Biochemist: A tryptophan sits on a strand of our target, with another right beside it in a loop. The target is a DUF6504 domain-containing protein from Chloroflexota, possibly just one domain of it: MSRFYAAGEKIAVETDEAQHPMSYIWQLQHYDVENIADHWRIDEDWWQQRLWRDYFKLTTTSGYLVLIYHDLVADNWYLQRVYD

The starting design is a 93-residue minibinder: HLSPAAMEALLQIFLDELVRRIARLFGASEQEAEEYREYLMGSGREREEARELLRELIRAIASGESKEVAQQHFANVFGYASELFRDWRRARQ

Predicted structure:
Amino acid sequence: MSRFYAAGEKIAVETDEAQHPMSYIWQLQHYDVENIADHWRIDEDWWQQRLWRDYFKLTTTSGYLVLIYHDLVADNWYLQRVYD
Amino acid sequence: HLSPAAMEALLQIFLDELVRRIARLFGASEQEAEEYREYLMGSGREREEARELLRELIRAIASGESKEVAQQHFANVFGYASELFRDWRRARQ
């Protein structure tokens, strides 16, 4: 079972020059990105409001698999899922 | 309030649109899109979760929630269904 955060938990992310996550802070803990297992971008306007996000499914050096995204409209990062 | 029959009818309509948008985003053929649609209607925890997220979107729209709330529900189902599509396509290679 995974922990799903429907509204997203706001996180602080350090990125490389390509805007790929290198580390993040969540619940006052620091996590280093080990591997980006998948990356995709959503660009939609179904309600004539732009939904523009970069999703990263990634592993941490501490052994978690997580889904985070960069809200490109607001320039904020969120953690949306922690996989078992 | 949506009856079970009305929810099911709306689910099929929204599923069609969801799949069409995913197919456009990832360059899927009409046949691949139809196969993914059939996959999403199958059994399994992930597929059931995707359908439940879609029902949450439908309920939000039907109850008159704000555009911002409806868009959040849309983002949740579209994001997850995109993830599933990518996993599903990869597994078929």

How do they meet?

Structural biologist: Mostly through binder helix 4, with help from helices 1 and 3. Binder Phe74 lies against those target tryptophans, Trp46 and Trp47, while binder Ser82, Glu83 and Arg86 gather around target Trp40. Every structure and every effect on binding here is computed rather than measured.

Biochemist: Does the binder mutation Arg86His sacrifice binding strength?

Structural biologist: Yes, a great deal of predicted strength is lost. The arginine forms a salt bridge with target Asp38, hydrogen-bonds to the backbone of target His39 and rests on target Trp40. The variant cannot be placed reliably. Histidine, shorter and mostly neutral, probably cannot do those jobs.

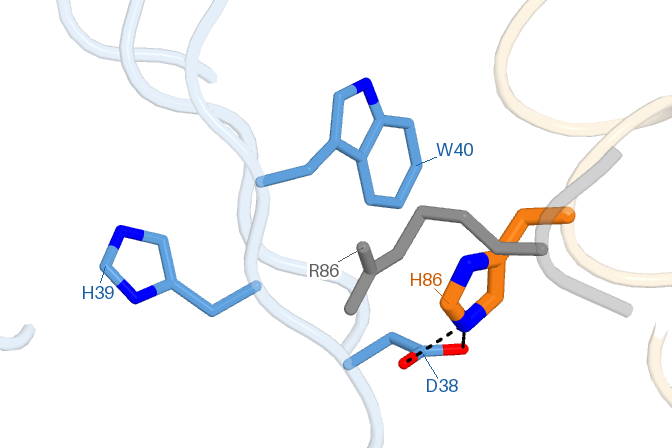
Arg86His near target Asp38, His39 and Trp40, with the old side chain gray, the new one orange and target residues blue. Dashes in these pictures mark polar contacts in a single prediction; the discussion ignores those that don't recur across predictions.

Biochemist: Does Phe78Arg + Gly79Tyr improve binding?

Structural biologist: No, it is a large predicted regression, with no dependable binding arrangement. Binder Phe78 lies against target Ile42 and Glu44, while the glycine just grazes target Trp40, Ile42 and Tyr55. Putting charge on a hydrophobic contact or crowding a tight spot could each be responsible.

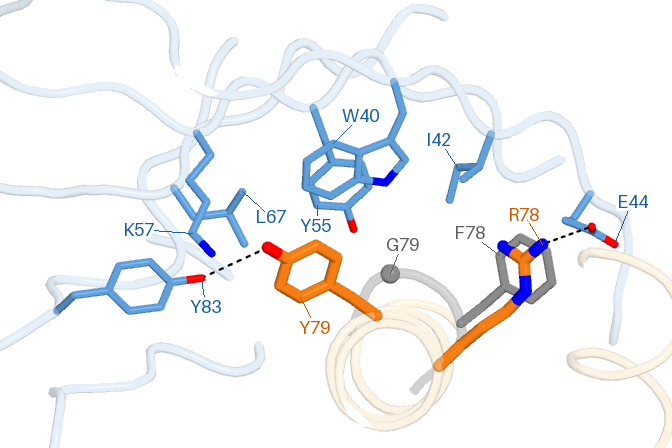
Phe78Arg + Gly79Tyr near target Trp40, Ile42, Glu44 and Tyr55.

Biochemist: Is Leu25Gln + Gln72Val + Arg90Phe a gain or a loss?

Structural biologist: A predicted loss. Binder Gln25 gains hydrogen bonds to the target backbone at Arg41 and Asp43. However, the valine gives up a hydrogen bond to the backbone of target Ala6, and the phenylalanine gives up a salt bridge to target Asp38. Those losses may outweigh the gain.

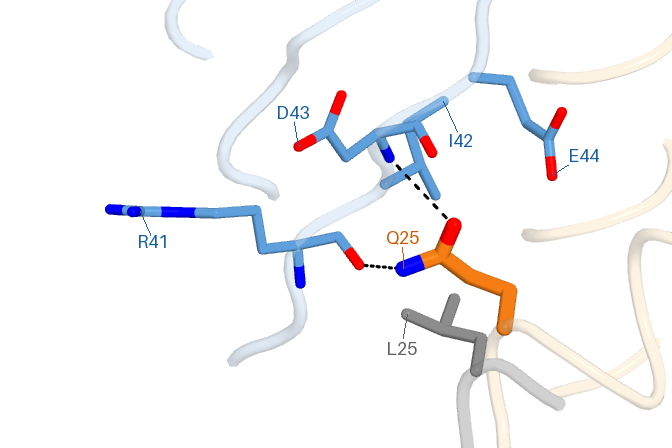
Leu25Gln near target Arg41, Ile42 and Asp43.

Biochemist: Is the binder worse after Phe26Leu + Gly79Ala + Asp87Ser?

Structural biologist: Yes, it is predicted to bind far worse, and its placement is uncertain. The mutations remove a ring from target Trp40, take away a salt bridge to target Lys57 and add a methyl group close to the target surface. I cannot separate their effects.

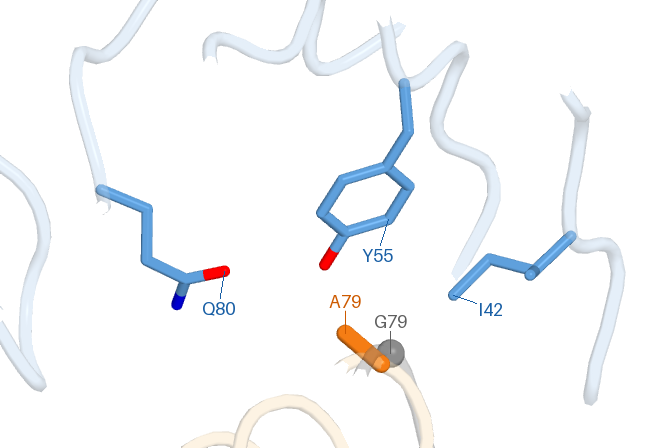
Gly79Ala near target Ile42, Tyr55 and Gln80.

Biochemist: Does Gln71Phe sacrifice strength?

Structural biologist: No, predicted strength improves, making this the best design so far. The glutamine rests only on target Gln49, whereas the ring reaches target Trp46, Gln49, Arg50 and Leu51. Burying more nonpolar surface probably helps, though contacts also shift elsewhere. Further variants build on this one.

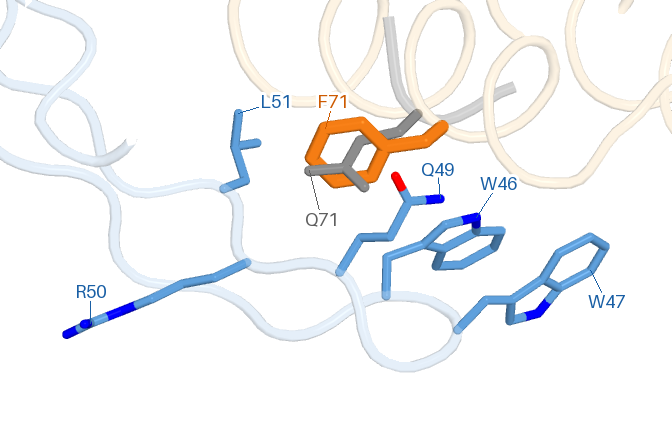
Gln71Phe near target Trp46, Gln49, Arg50 and Leu51.

Biochemist: Is adding Phe14Tyr an improvement?

Structural biologist: No, modelled binding is neither better nor worse, so phenylalanine stays. Binder Phe14 no longer has a stable contact with the target, and tyrosine only brushes target Trp46. The extra hydroxyl seems to have little to do.

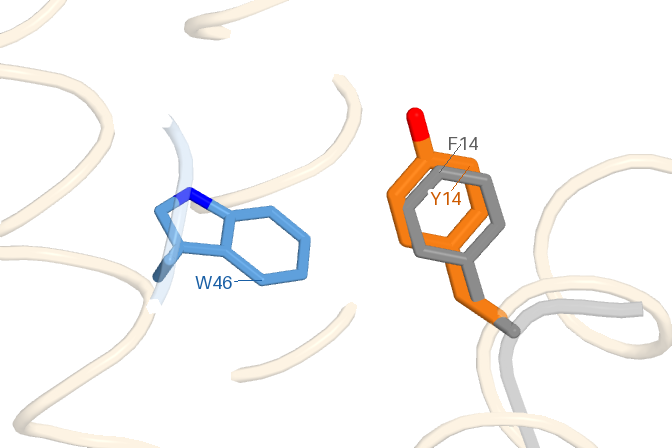
Phe14Tyr near target Trp46.

Biochemist: Would you call Arg45Glu + Val69Glu a gain or a loss?

Structural biologist: A predicted gain, and both mutations are kept. Neither position holds a lasting target contact before or after, so direct contacts don't explain it. Elsewhere, binder Glu49 regains a salt bridge to target Arg81, and binder Asn76 hydrogen-bonds to the backbone of target Ala6. The effect may be indirect.

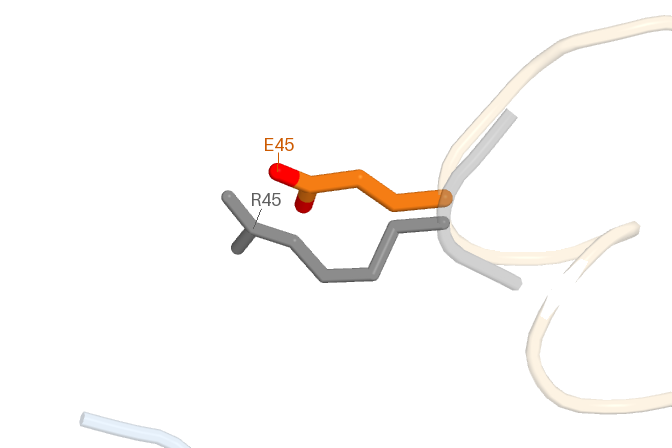
Arg45Glu, with no target residue close enough to draw.

Biochemist: Is Lys67Asn + Ala70Val + Glu83Trp worse than the best design so far?

Structural biologist: Yes, far worse in the prediction. The asparagine preserves a backbone hydrogen bond to target Gln49, and the valine meets target Trp47. The tryptophan finds packing, but forfeits the glutamate's salt bridge to target Lys57 and hydrogen bond to target Tyr83. I suspect those polar losses, though this variant doesn't isolate them.

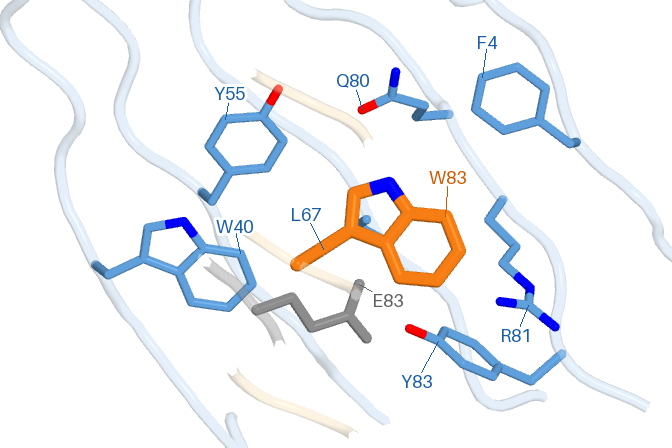
Glu83Trp near target Trp40, Leu67, Arg81 and Tyr83.

Biochemist: Does Glu68Asn + Ala70Ile + Tyr80Leu cost binding strength?

Structural biologist: No, computed strength improves, and all three join the best design so far. The isoleucine spans target Trp46 and Trp47, where alanine reaches only the former. The leucine settles on target Phe4 in place of tyrosine's contact with target Arg81, which now pairs with binder Glu46. Binder position 68 only skims target Gln49 either way. Better hydrophobic fit is plausible, but no single mutation can claim the credit.

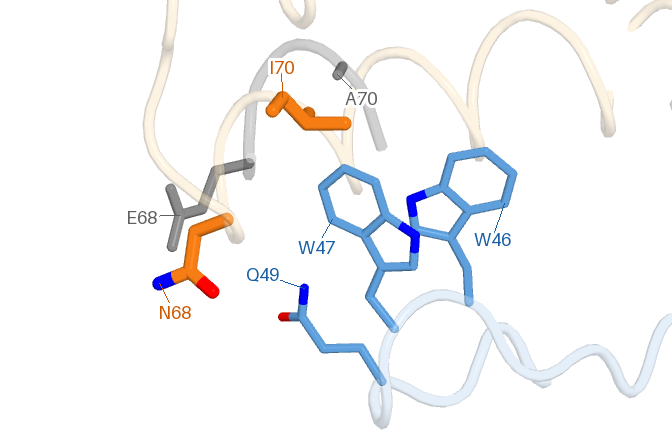
Glu68Asn + Ala70Ile near target Trp46, Trp47 and Gln49.

Biochemist: Does Arg24Lys + Ser82Arg represent an improvement?

Structural biologist: No, a severe predicted regression, leaving no trustworthy model of the complex. Binder Arg24 hardly reaches target Glu44, but the serine hydrogen-bonds to target Trp40 and nestles against target Ile42. Arginine is probably too large for that space.

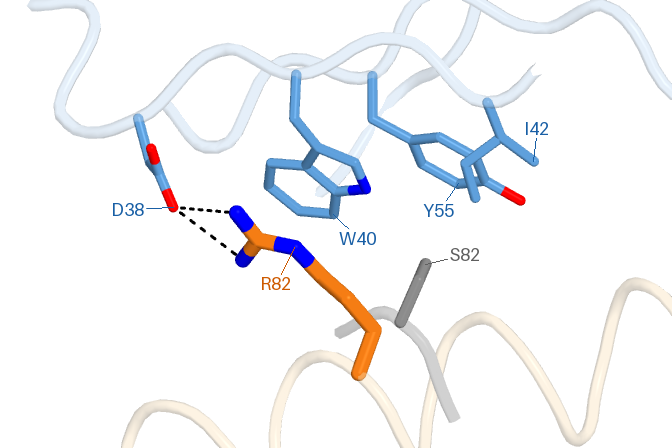
Ser82Arg near target Asp38, Trp40, Ile42 and Tyr55.

Biochemist: In your view, is Glu46Ser + Glu83Trp a gain or a loss?

Structural biologist: A large predicted loss. In the best design so far, both glutamates form salt bridges with target Arg81. Serine offers it a hydrogen bond and tryptophan leans on it, but neither complements its charge. The hydrogen bond to target Tyr83 disappears too. Again, bulk seems a poor substitute for polar pairing.

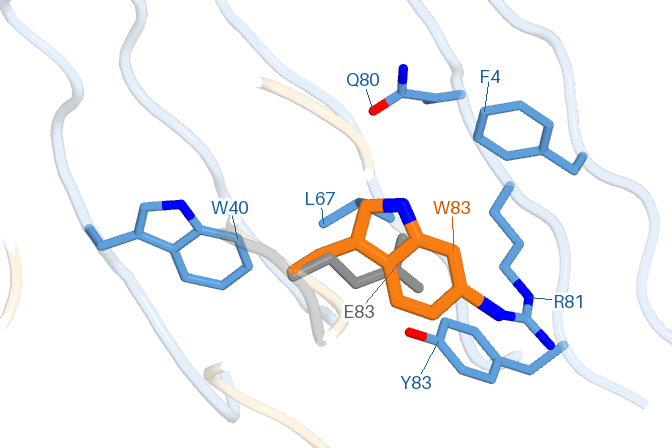
Glu83Trp near target Trp40, Leu67, Arg81 and Tyr83.

Biochemist: Does Gly79Trp + Arg86Met make a worse binder?

Structural biologist: Yes, it is expected to bind far worse. The tryptophan touches target Tyr55, Leu67, Gln80 and Arg81, but binder Glu46 loses its salt bridge to that arginine. Methionine stays on target Trp40 without pairing with target Asp38. Extra contacts apparently don't repay the lost charge pairs, and crowding may contribute.

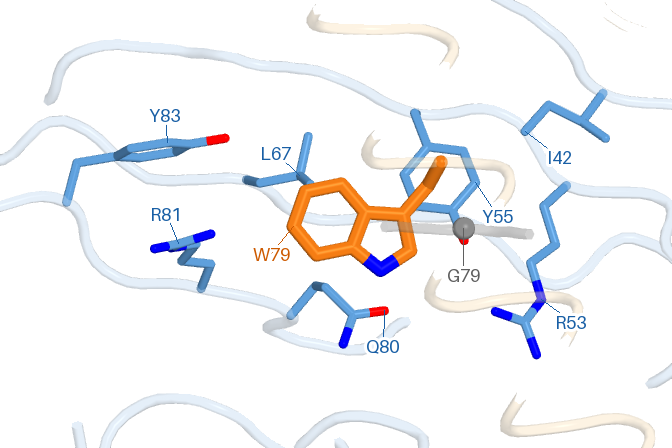
Gly79Trp near target Tyr55, Leu67, Gln80 and Arg81.

Biochemist: Is strength sacrificed with Leu25Trp + Glu46Asp?

Structural biologist: Yes, predicted strength falls. The tryptophan extends leucine's contact with target Ile42 to target Arg41 and Asp43. Aspartate, however, loses hold of target Arg81, perhaps because it is one carbon shorter than glutamate. Binder Glu49 and Leu80 also leave target Phe4. Either mutation could contribute.

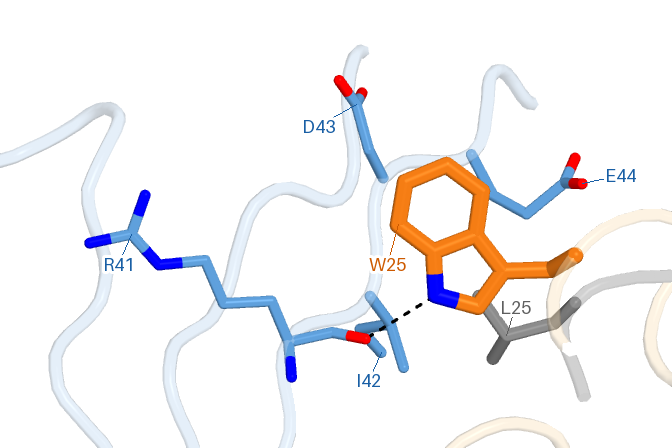
Leu25Trp near target Arg41, Ile42 and Asp43.

Biochemist: Is Glu46Asp + Phe71Tyr + Phe74Ala an improvement?

Structural biologist: No, a predicted regression. Aspartate again misses target Arg81. Tyrosine adds a hydrogen bond to the backbone of target Arg50 but leaves target Trp46. Alanine touches target Trp47, giving up the ring's contacts with target Glu44, Trp46 and Leu51. Binder helix 1 picks up contacts with target Trp46, seemingly without making up the difference.

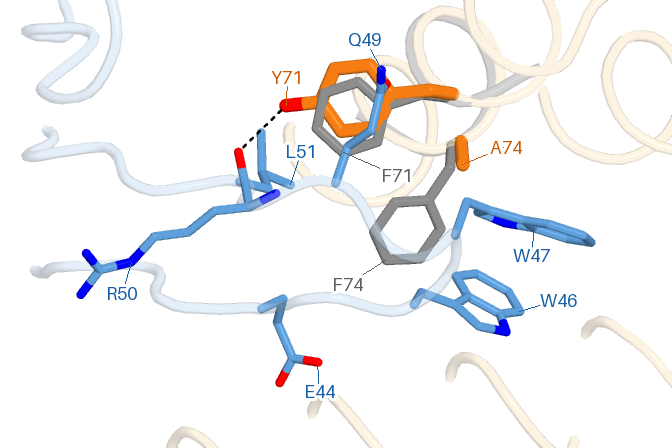
Phe71Tyr + Phe74Ala near target Glu44, Trp46, Trp47, Arg50 and Leu51.

Biochemist: Does Ile61Thr + Phe78Glu come out as a gain or a loss?

Structural biologist: A heavy loss, by the prediction. Threonine gives up only glancing contacts with target Trp46 and Trp47. The glutamate puts a negative charge against hydrophobic target Ile42 and Leu51, close to the like charge of target Glu44. Charge burial and repulsion are the likelier causes.

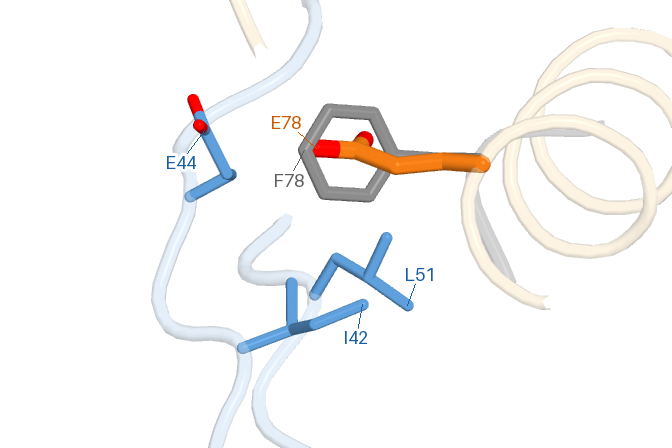
Phe78Glu near target Ile42, Glu44 and Leu51.

Biochemist: Is binding worse after Arg21Gln + Arg24Lys + Phe71Asn?

Structural biologist: Yes, modelled binding is far worse. Glutamine loses the salt bridge to target Glu44 and the hydrogen bond to the backbone of target Asp45, while lysine loses only a faint contact. Asparagine hydrogen-bonds to target Trp46 and Gln49 but lacks the ring's broad packing. The changes at binder positions 21 and 71 may both matter.

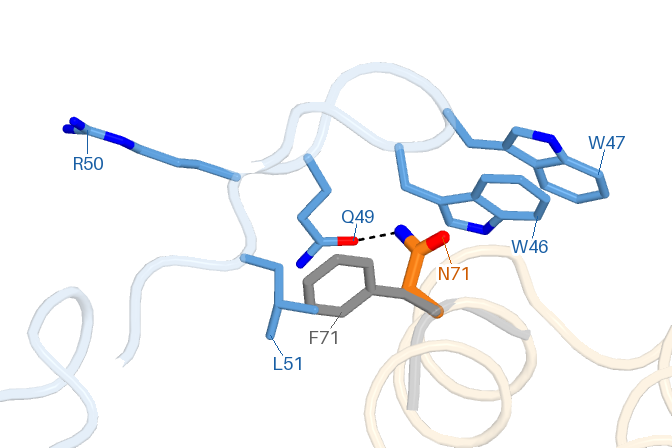
Phe71Asn near target Trp46, Gln49, Arg50 and Leu51.

Biochemist: Does Ser82Thr sacrifice binding strength?

Structural biologist: No, predicted strength is about the same, and serine stays. Threonine keeps the hydrogen bond to target Trp40 and the fit against target Trp40 and Ile42. There appears to be room for an extra methyl group, but no reward for it.

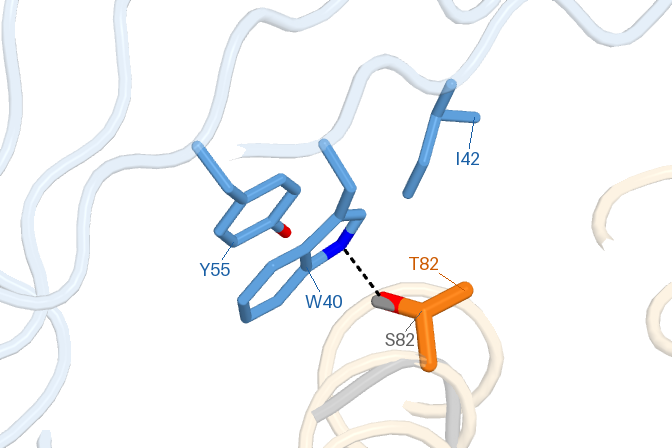
Ser82Thr near target Trp40, Ile42 and Tyr55.

Biochemist: Does Asn68Val + Glu83Gln improve binding?

Structural biologist: No, it is a computed regression. Binder position 68 still only grazes target Gln49. Glutamine keeps the glutamate's packing, but trades the salt bridge with target Arg81 for a hydrogen bond and loses the bond to target Tyr83. Their similar shapes suggest that the carboxylate matters, although the valine could contribute.

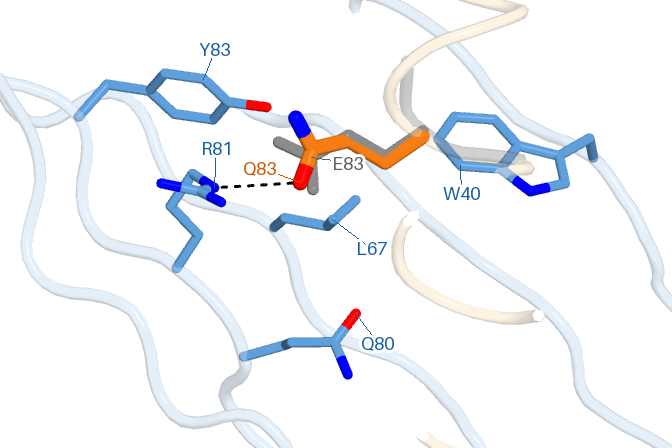
Glu83Gln near target Trp40, Leu67, Arg81 and Tyr83.

Biochemist: Which design is best overall?

Structural biologist: The one carrying Arg45Glu + Glu68Asn + Val69Glu + Ala70Ile + Gln71Phe + Tyr80Leu. It is predicted to bind far better than the start, with a confidently modelled interface: HLSPAAMEALLQIFLDELVRRIARLFGASEQEAEEYREYLMGSGEEREEARELLRELIRAIASGESKNEIFQHFANVFGLASELFRDWRRARQ

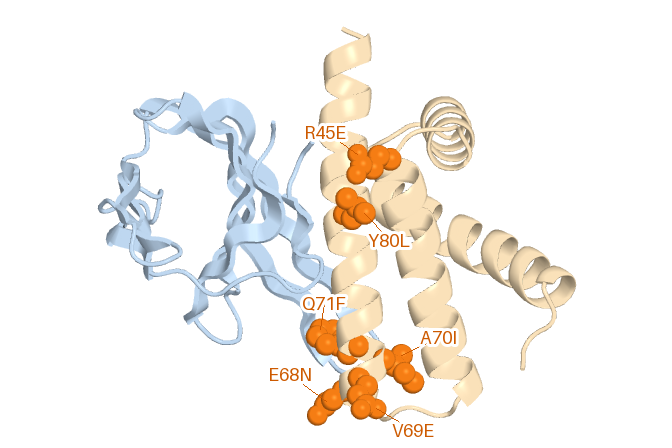
The final complex, with the target pale blue, the binder pale orange and side chains that differ from the start as orange spheres.

Biochemist: So what does this target want from a binder?

Structural biologist: The predictions favor a hydrophobic face on helix 4. Binder Ile70, Phe71, Phe74 and Phe78 cover target Trp46, Trp47, Leu51 and Ile42, and binder Leu80 meets target Phe4. Of these, only the benefit of Phe71 is shown by a single mutation.

Around that face, they favor long, charged side chains: binder Arg86 and Arg90 for target Asp38, binder Arg21 for target Glu44, and binder Glu46, Glu49 and Glu83 for target Arg81. Where the helix runs close to the target, they favor small residues, with glycine at binder position 79 and serine or threonine at 82.

They argue against histidine at binder position 86 and, on the weaker evidence of combined mutations, against charge at 78, added bulk at 79, a large side chain at 82, a shorter one at 46 and a neutral one at 83.